Scientist: The target is a zinc-finger-containing protein from Gammaproteobacteria.

Target sequence: MSAFTLRPTCRLAPLADKPLRDSRNRCKKPFERIWRDGLMSRADAYAWLAKQLGLSAAECHFGLFDVDRCERAKRICDQYLEAIYTSSARWG

Starting nanobody, numbered sequentially: QVQLVESGGGLVQAGGSLRLSCAASGSILSGAVVGWYRQAPGKQREVVATSISPRRINYADSVKGRFTISRDNDKNTVDLQMNNLKPEDTADYYCRADVPIPAGIVPEYWGQGTQVTVSS

Predicted structure:
Amino acid sequence: MSAFTLRPTCRLAPLADKPLRDSRNRCKKPFERIWRDGLMSRADAYAWLAKQLGLSAAECHFGLFDVDRCERAKRICDQYLEAIYTSSARWG
Amino acid sequence: QVQLVESGGGLVQAGGSLRLSCAASGSILSGAVVGWYRQAPGKQREVVATSISPRRINYADSVKGRFTISRDNDKNTVDLQMNNLKPEDTADYYCRADVPIPAGIVPEYWGQGTQVTVSS
Repeated sequence: MSAFTLRPTCRLAPLADKPLRDSRNRCKKPFERIWRDGLMSRADAYAWLAKQLGLSAAECHFGLFDVDRCERAKRICDQYLEAIYTSSARWG
Repeated sequence: QVQLVESGGGLVQAGGSLRLSCAASGSILSGAVVGWYRQAPGKQREVVATSISPRRINYADSVKGRFTISRDNDKNTVDLQMNNLKPEDTADYYCRADVPIPAGIVPEYWGQGTQVTVSS
């Protein structure tokens, strides 16, 4: 590692910094819609998301997500919501 | 590979009731669109009931108030309670599930059907 490698700053930032907080808020919104709309139970939504991300249940907590994982989670949830509502419109 | 298996069809007198059940292989119905279609002889297949979620349900006008769809995600089943049956309800009844997978792909799966015959 070169002298320019930055160390993690979690000890120096007792609250998540703004980009991380923003990423977590952005990915939580579509995820919460999955169970608030009743498409899955809350427990099923967490198990599903963990599986989609390749995480254990213990790892699948938004407070543990870095920015990259938040963005992947958001994409996964947005794709699911679009897919389910597009699918349901084709019945009939 | 998802498999759907219907059961509960049979012969019933007009005014009677039947309960159809659709069992899915694996735990796939949570988060899926599920429902029932029917096809009477000489007619096109028509939607009977669609459950987008346990609380978001649509019924065909011809069955509203008589048929009730429900699902049990723990048992991985979707049922159709059919009350006050009429001869025009005679048909093959099919279970359908649209199961989202990654990349926005939504495979649709169909059961083999169960016959319902309503006699006068």

Colleague: Every structure and binding outcome here is computed rather than measured.

Scientist: What does Asp98→Thr do in the binder's CDR3? The aspartate hydrogen-bonds to target Ser87 and Trp91.

Colleague: The mutant is expected to be a much weaker binder, with no reliable placement on the target. Threonine probably cannot reproduce the carboxylate's bonds.

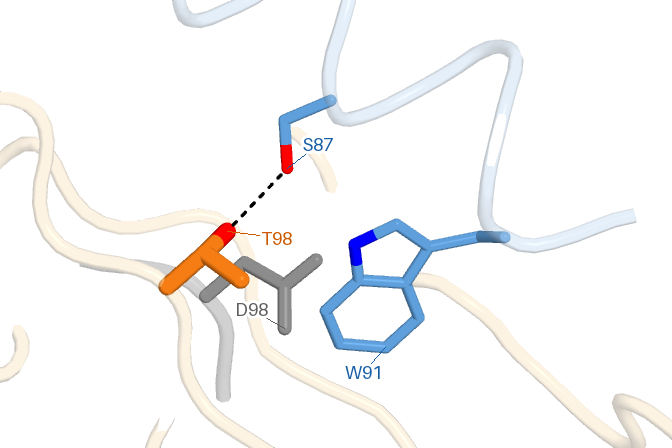
Asp98→Thr near target Ser87 and Trp91, with the old side chain gray, the new orange and target residues blue. Here and below, any dashes link polar atoms that lie close in one sampled model; the text follows the consensus of the predictions, so the two can differ.

Scientist: How about Ser53→Ala in CDR2 with Arg96→Val in CDR3? They touch target Leu39 and Trp91, respectively.

Colleague: That pair is computed to be unfavorable. Valine still meets Trp91, but alanine only grazes the target's loop, and binder Tyr37 loses its backbone bond to target Gly92. Either change could be responsible.

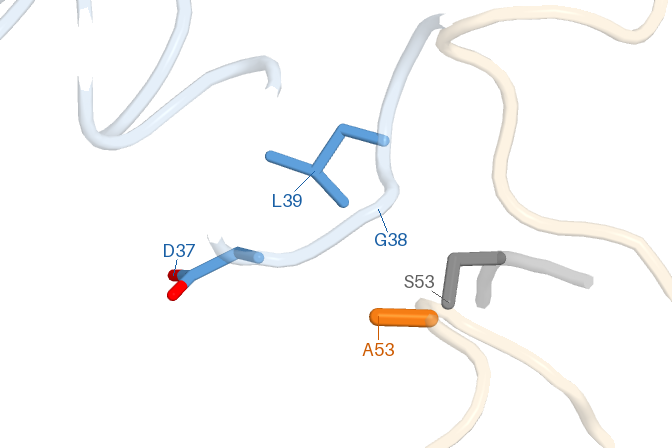
Ser53→Ala beside target Asp37, Gly38 and Leu39.

Scientist: And Gly31→Pro in CDR1? The glycine's backbone hydrogen-bonds to target Leu39 and Tyr80.

Colleague: Weaker binding is expected. Proline rests against target Trp48 and Tyr80, but both bonds disappear, as does binder Ser30's bond to target Asp44. Its rigid ring and missing amide hydrogen probably suit this site poorly.

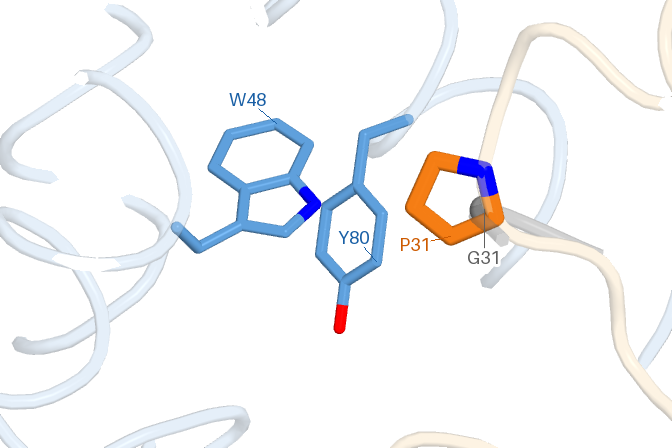
Gly31→Pro near target Trp48 and Tyr80, with the old binder overlaid on the new pose.

Scientist: Thr50 in CDR2 lies against target Trp91. What happens with Thr50→Ala?

Colleague: It is computed to be about neutral, so the parent stays. Alanine still reaches Trp91, suggesting the hydroxyl is dispensable. Binder Tyr37 loses its bond to target Gly92, while binder Ala103 gains one to target Gln79.

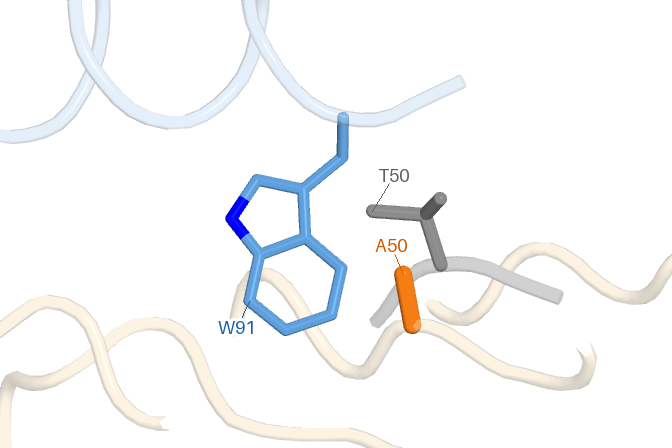
Thr50→Ala beside target Trp91.

Scientist: What about Ser53→Thr, where the serine touches target Leu39?

Colleague: This mutant is expected to be a stronger binder and becomes the parent. Threonine contacts target Gly38 as well as Leu39, its extra methyl perhaps fitting the loop more snugly.

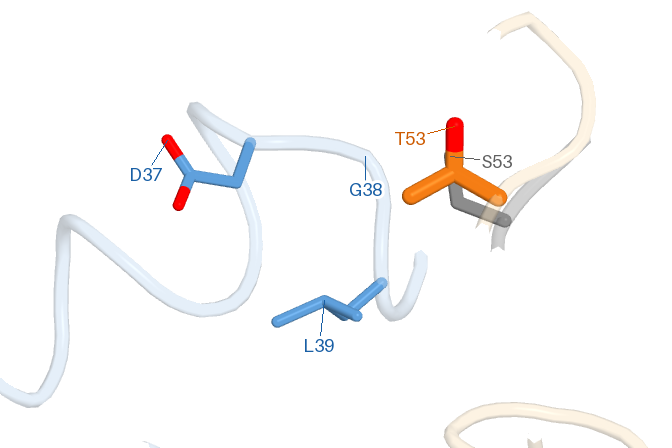
Ser53→Thr beside target Asp37, Gly38 and Leu39.

Scientist: Take Val33→Ile in CDR1 with Val99→Ile in CDR3. Val33 sits against target Ile84, Ser88 and Trp91, while Val99 has no lasting contact.

Colleague: The pair is computed to be favorable, and both carry forward. Ile33 extends the contacts to target Ser87, whereas Ile99 stays off the target. Fuller packing against the helix is plausible, though neither change is isolated.

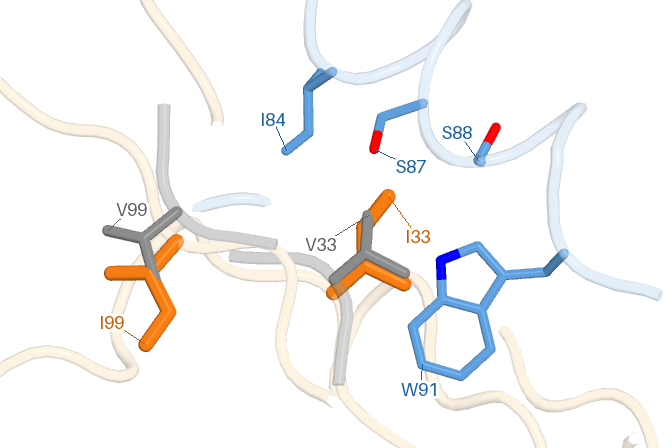
Val33→Ile and Val99→Ile, with target Ile84, Ser87, Ser88 and Trp91.

Scientist: Suppose Gly31→Glu comes with Pro100→Ile in CDR3. The glycine bonds to target Leu39 and Tyr80, and the proline touches Tyr80.

Colleague: Expect a weaker binder. Glutamate hydrogen-bonds to target Trp48 and Gln52, and isoleucine adds target Ala83. But the glycine's backbone bonds and binder Ser30's bond to target Asp44 vanish, which may outweigh those gains.

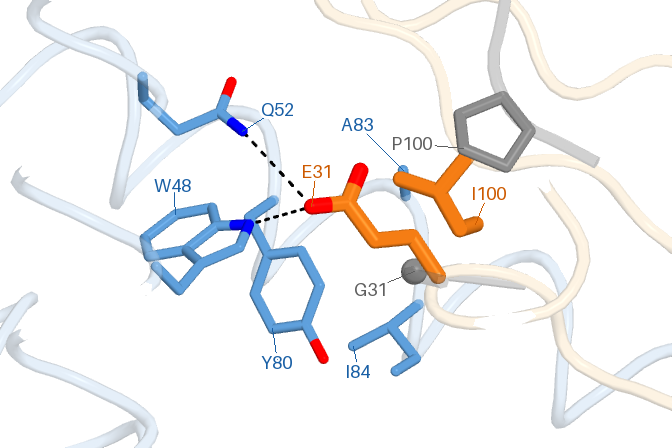
Gly31→Glu and Pro100→Ile with target Trp48, Gln52, Tyr80, Ala83 and Ile84, the old binder overlaid on the new pose.

Scientist: What of Pro54→Leu with Arg56→Lys in CDR2? The proline brushes target Gly38, and the arginine hydrogen-bonds to target Tyr85.

Colleague: Together they are expected to strengthen binding, giving a new parent. Lysine makes no persistent contact, but leucine lies against target Gly38 and Met40 and bonds backbone to backbone with Gly38. Binder Thr53 also bonds to target Asp37's backbone. Replacing proline frees an amide hydrogen, which may help, though lysine's share is unknown.

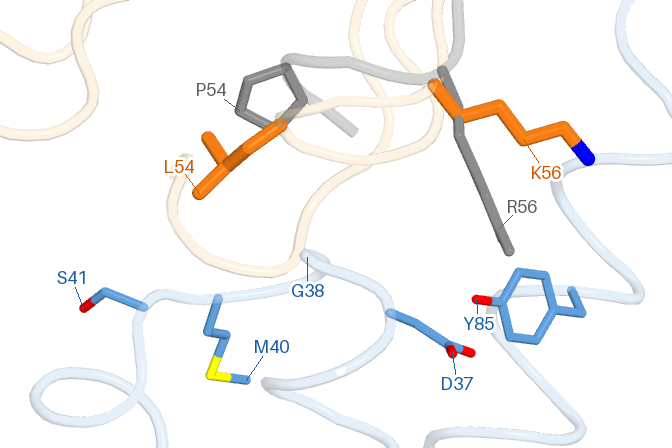
Pro54→Leu and Arg56→Lys, with target Asp37, Gly38, Met40, Ser41 and Tyr85.

Scientist: And Leu54→Asn with Asp98→Asn? Leucine holds target Gly38 and Met40, and aspartate bonds to target Ser87 and Trp91.

Colleague: That is computed to be strongly unfavorable. Asn54 only skims Gly38, and Asn98 keeps the Trp91 bond but drops Ser87. Loosening two separate patches probably explains it.

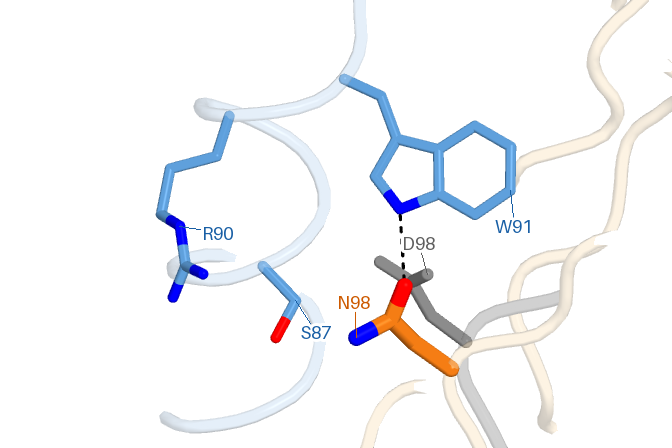
Asp98→Asn near target Ser87, Arg90 and Trp91.

Scientist: What does Gly31→Glu do alone, given the glycine's bonds to target Leu39 and Tyr80?

Colleague: A much weaker binder is expected. Glutamate meets target Trp48 and keeps the Tyr80 bond, but loses Leu39. Binder Ser30 and Thr53 also release target Asp44 and Asp37. As with proline, a side chain here seems to disturb close backbone pairing.

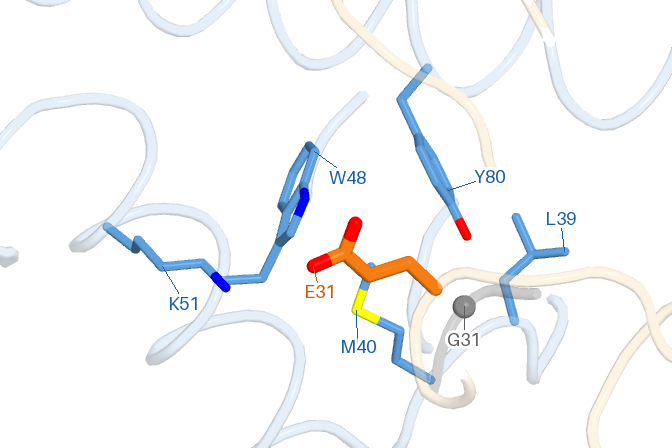
Gly31→Glu among target Leu39, Met40, Trp48, Lys51 and Tyr80.

Scientist: Consider Ile33→Leu with Arg96→Ser. Isoleucine contacts target Ile84, Ser87, Ser88 and Trp91. Arginine touches Trp91 and sits near the like-charged target Arg90.

Colleague: The computed effect is very unfavorable. Leucine keeps the same partners, and Arg90 gains bonds to binder Ser96, Tyr37 and Asp98. However, binder Tyr37 and Val47 lose target Gly92. Relieving the charge repulsion apparently cannot offset that shift or leucine's different shape.

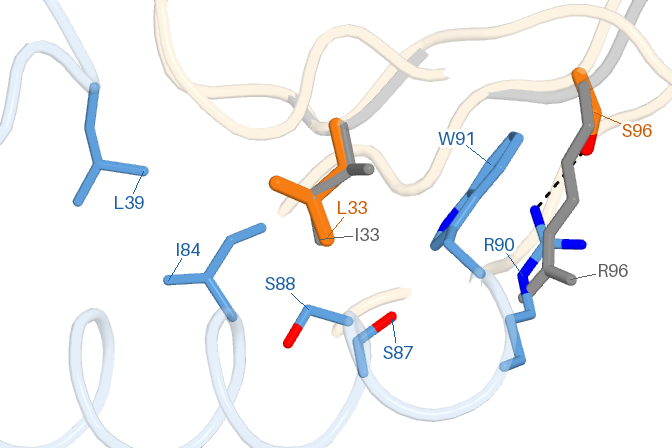
Ile33→Leu and Arg96→Ser, with target Leu39, Ile84, Ser87, Ser88, Arg90 and Trp91.

Scientist: What if Ile33→Leu, at that same patch, accompanies Val106→Ile in CDR3? The valine touches target Ala83, Ile84 and Ser87.

Colleague: This mutant is expected to bind far more weakly. Leucine again keeps its partners, but Ile106 loses Ser87, and binder Tyr37's bond to target Gly92 goes. Both leucine mutants suggest that branching matters at 33, though neither isolates it.

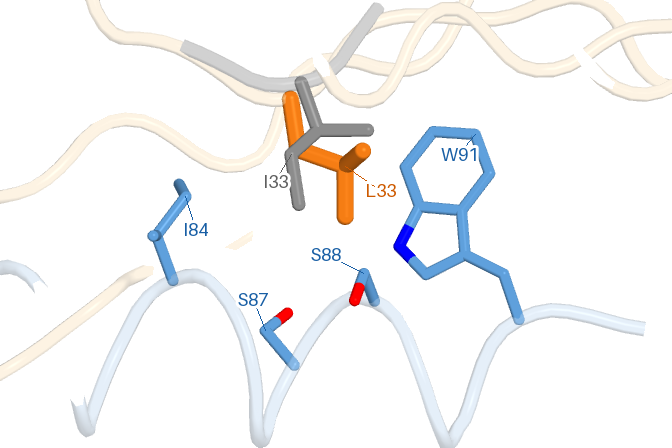
Ile33→Leu beside target Ile84, Ser87, Ser88 and Trp91.

Scientist: How do Val34→Ile in CDR1 and Gly104→Phe in CDR3 fare? Valine grazes target Trp91, and glycine grazes target Gln79 and Ala83.

Colleague: They are computed to be unfavorable. Isoleucine remains peripheral, and phenylalanine settles against Gln79. The contacts don't explain the decline.

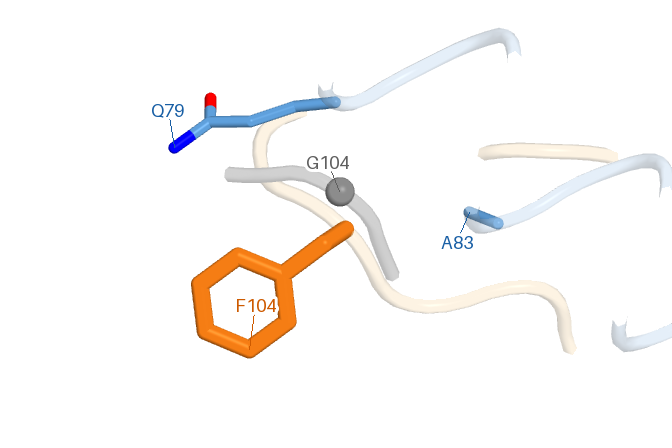
Gly104→Phe near target Gln79 and Ala83.

Scientist: Gly35 in CDR1 makes only glancing contact with target Trp91. What about Gly35→Glu?

Colleague: Binding is expected to be far weaker, and no dependable complex emerges. A charged side chain may crowd the space around the tryptophan.

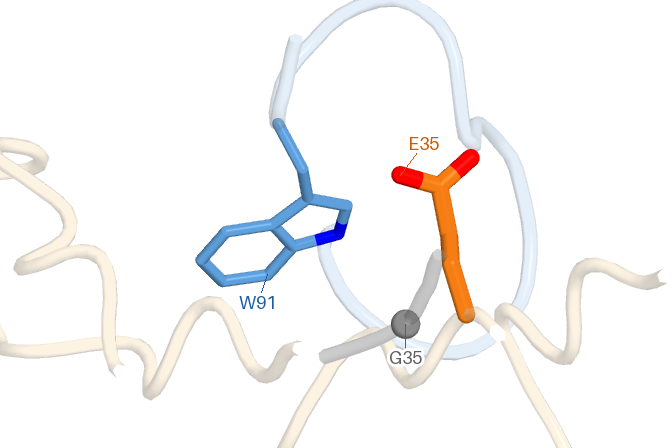
Gly35→Glu near target Trp91.

Scientist: And Arg55→His in CDR2 with Asp98→Trp? Arginine bonds to target Arg36's backbone, and aspartate to target Ser87 and Trp91.

Colleague: The combination is computed to be highly unfavorable, leaving the binder's placement uncertain. Losing the carboxylate could suffice, as the threonine mutant suggests, but histidine may contribute.

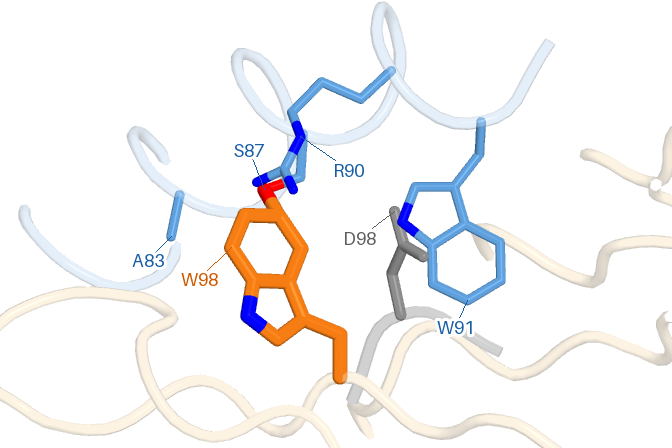
Asp98→Trp with target Ala83, Ser87, Arg90 and Trp91.

Scientist: What about Val34→His with Arg55→Pro? Valine brushes target Trp91, and arginine has that backbone bond to target Arg36.

Colleague: A much weaker binder is expected. Histidine hardly meets Trp91, proline loses the Arg36 bond, and binder Leu54 no longer nestles against target Gly38. Proline may distort CDR2, or histidine may fit poorly within the nanobody.

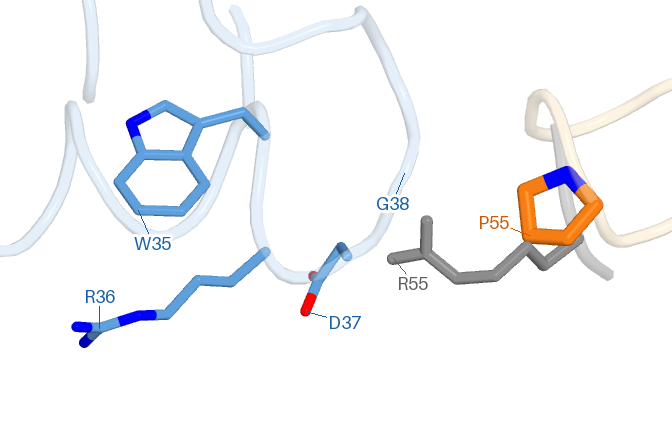
Arg55→Pro beside target Trp35, Arg36, Asp37 and Gly38.

Scientist: Which design is best overall?

Colleague: The parent carrying Val33→Ile, Ser53→Thr, Pro54→Leu, Arg56→Lys and Val99→Ile. It is expected to be a much stronger binder than the start, with a confidently modelled interface.

Its sequence is: QVQLVESGGGLVQAGGSLRLSCAASGSILSGAIVGWYRQAPGKQREVVATSITLRKINYADSVKGRFTISRDNDKNTVDLQMNNLKPEDTADYYCRADIPIPAGIVPEYWGQGTQVTVSS

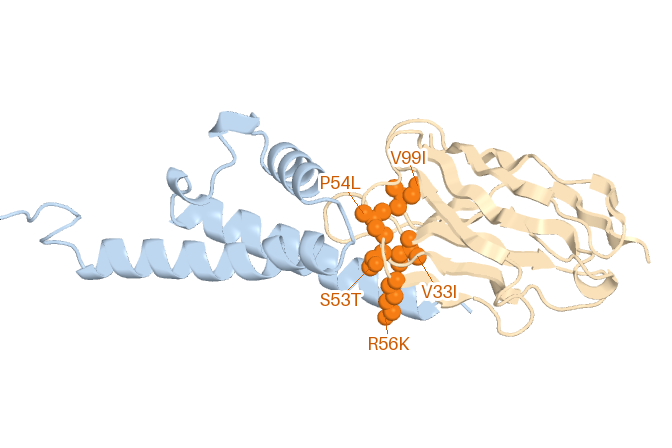
The final complex, target pale blue and binder pale orange, with side chains that differ from the start as orange spheres.

Scientist: So what does this target want from a binder?

Colleague: The predictions favor gripping two patches. Around target Ile84 to Trp91, they favor binder Asp98 for hydrogen bonds, Ile33 and Val106 for nonpolar packing, and glycine at 35. Binder Tyr37 and Val47 hold target Gly92, while position 50 tolerates alanine.

Along target Arg36 to Met40, they favor backbone hydrogen bonding, with binder Gly31, a small branched Thr53, a nonpolar Leu54 and a long Arg55.

They argue against replacing binder Gly31 or Asp98, or putting glutamate at 35. Leucine at 33 and replacements at 34, 55 and 96 also look risky, though these appear only in pairs. New side-chain contacts are not predicted to pay when they cost the existing backbone bonds.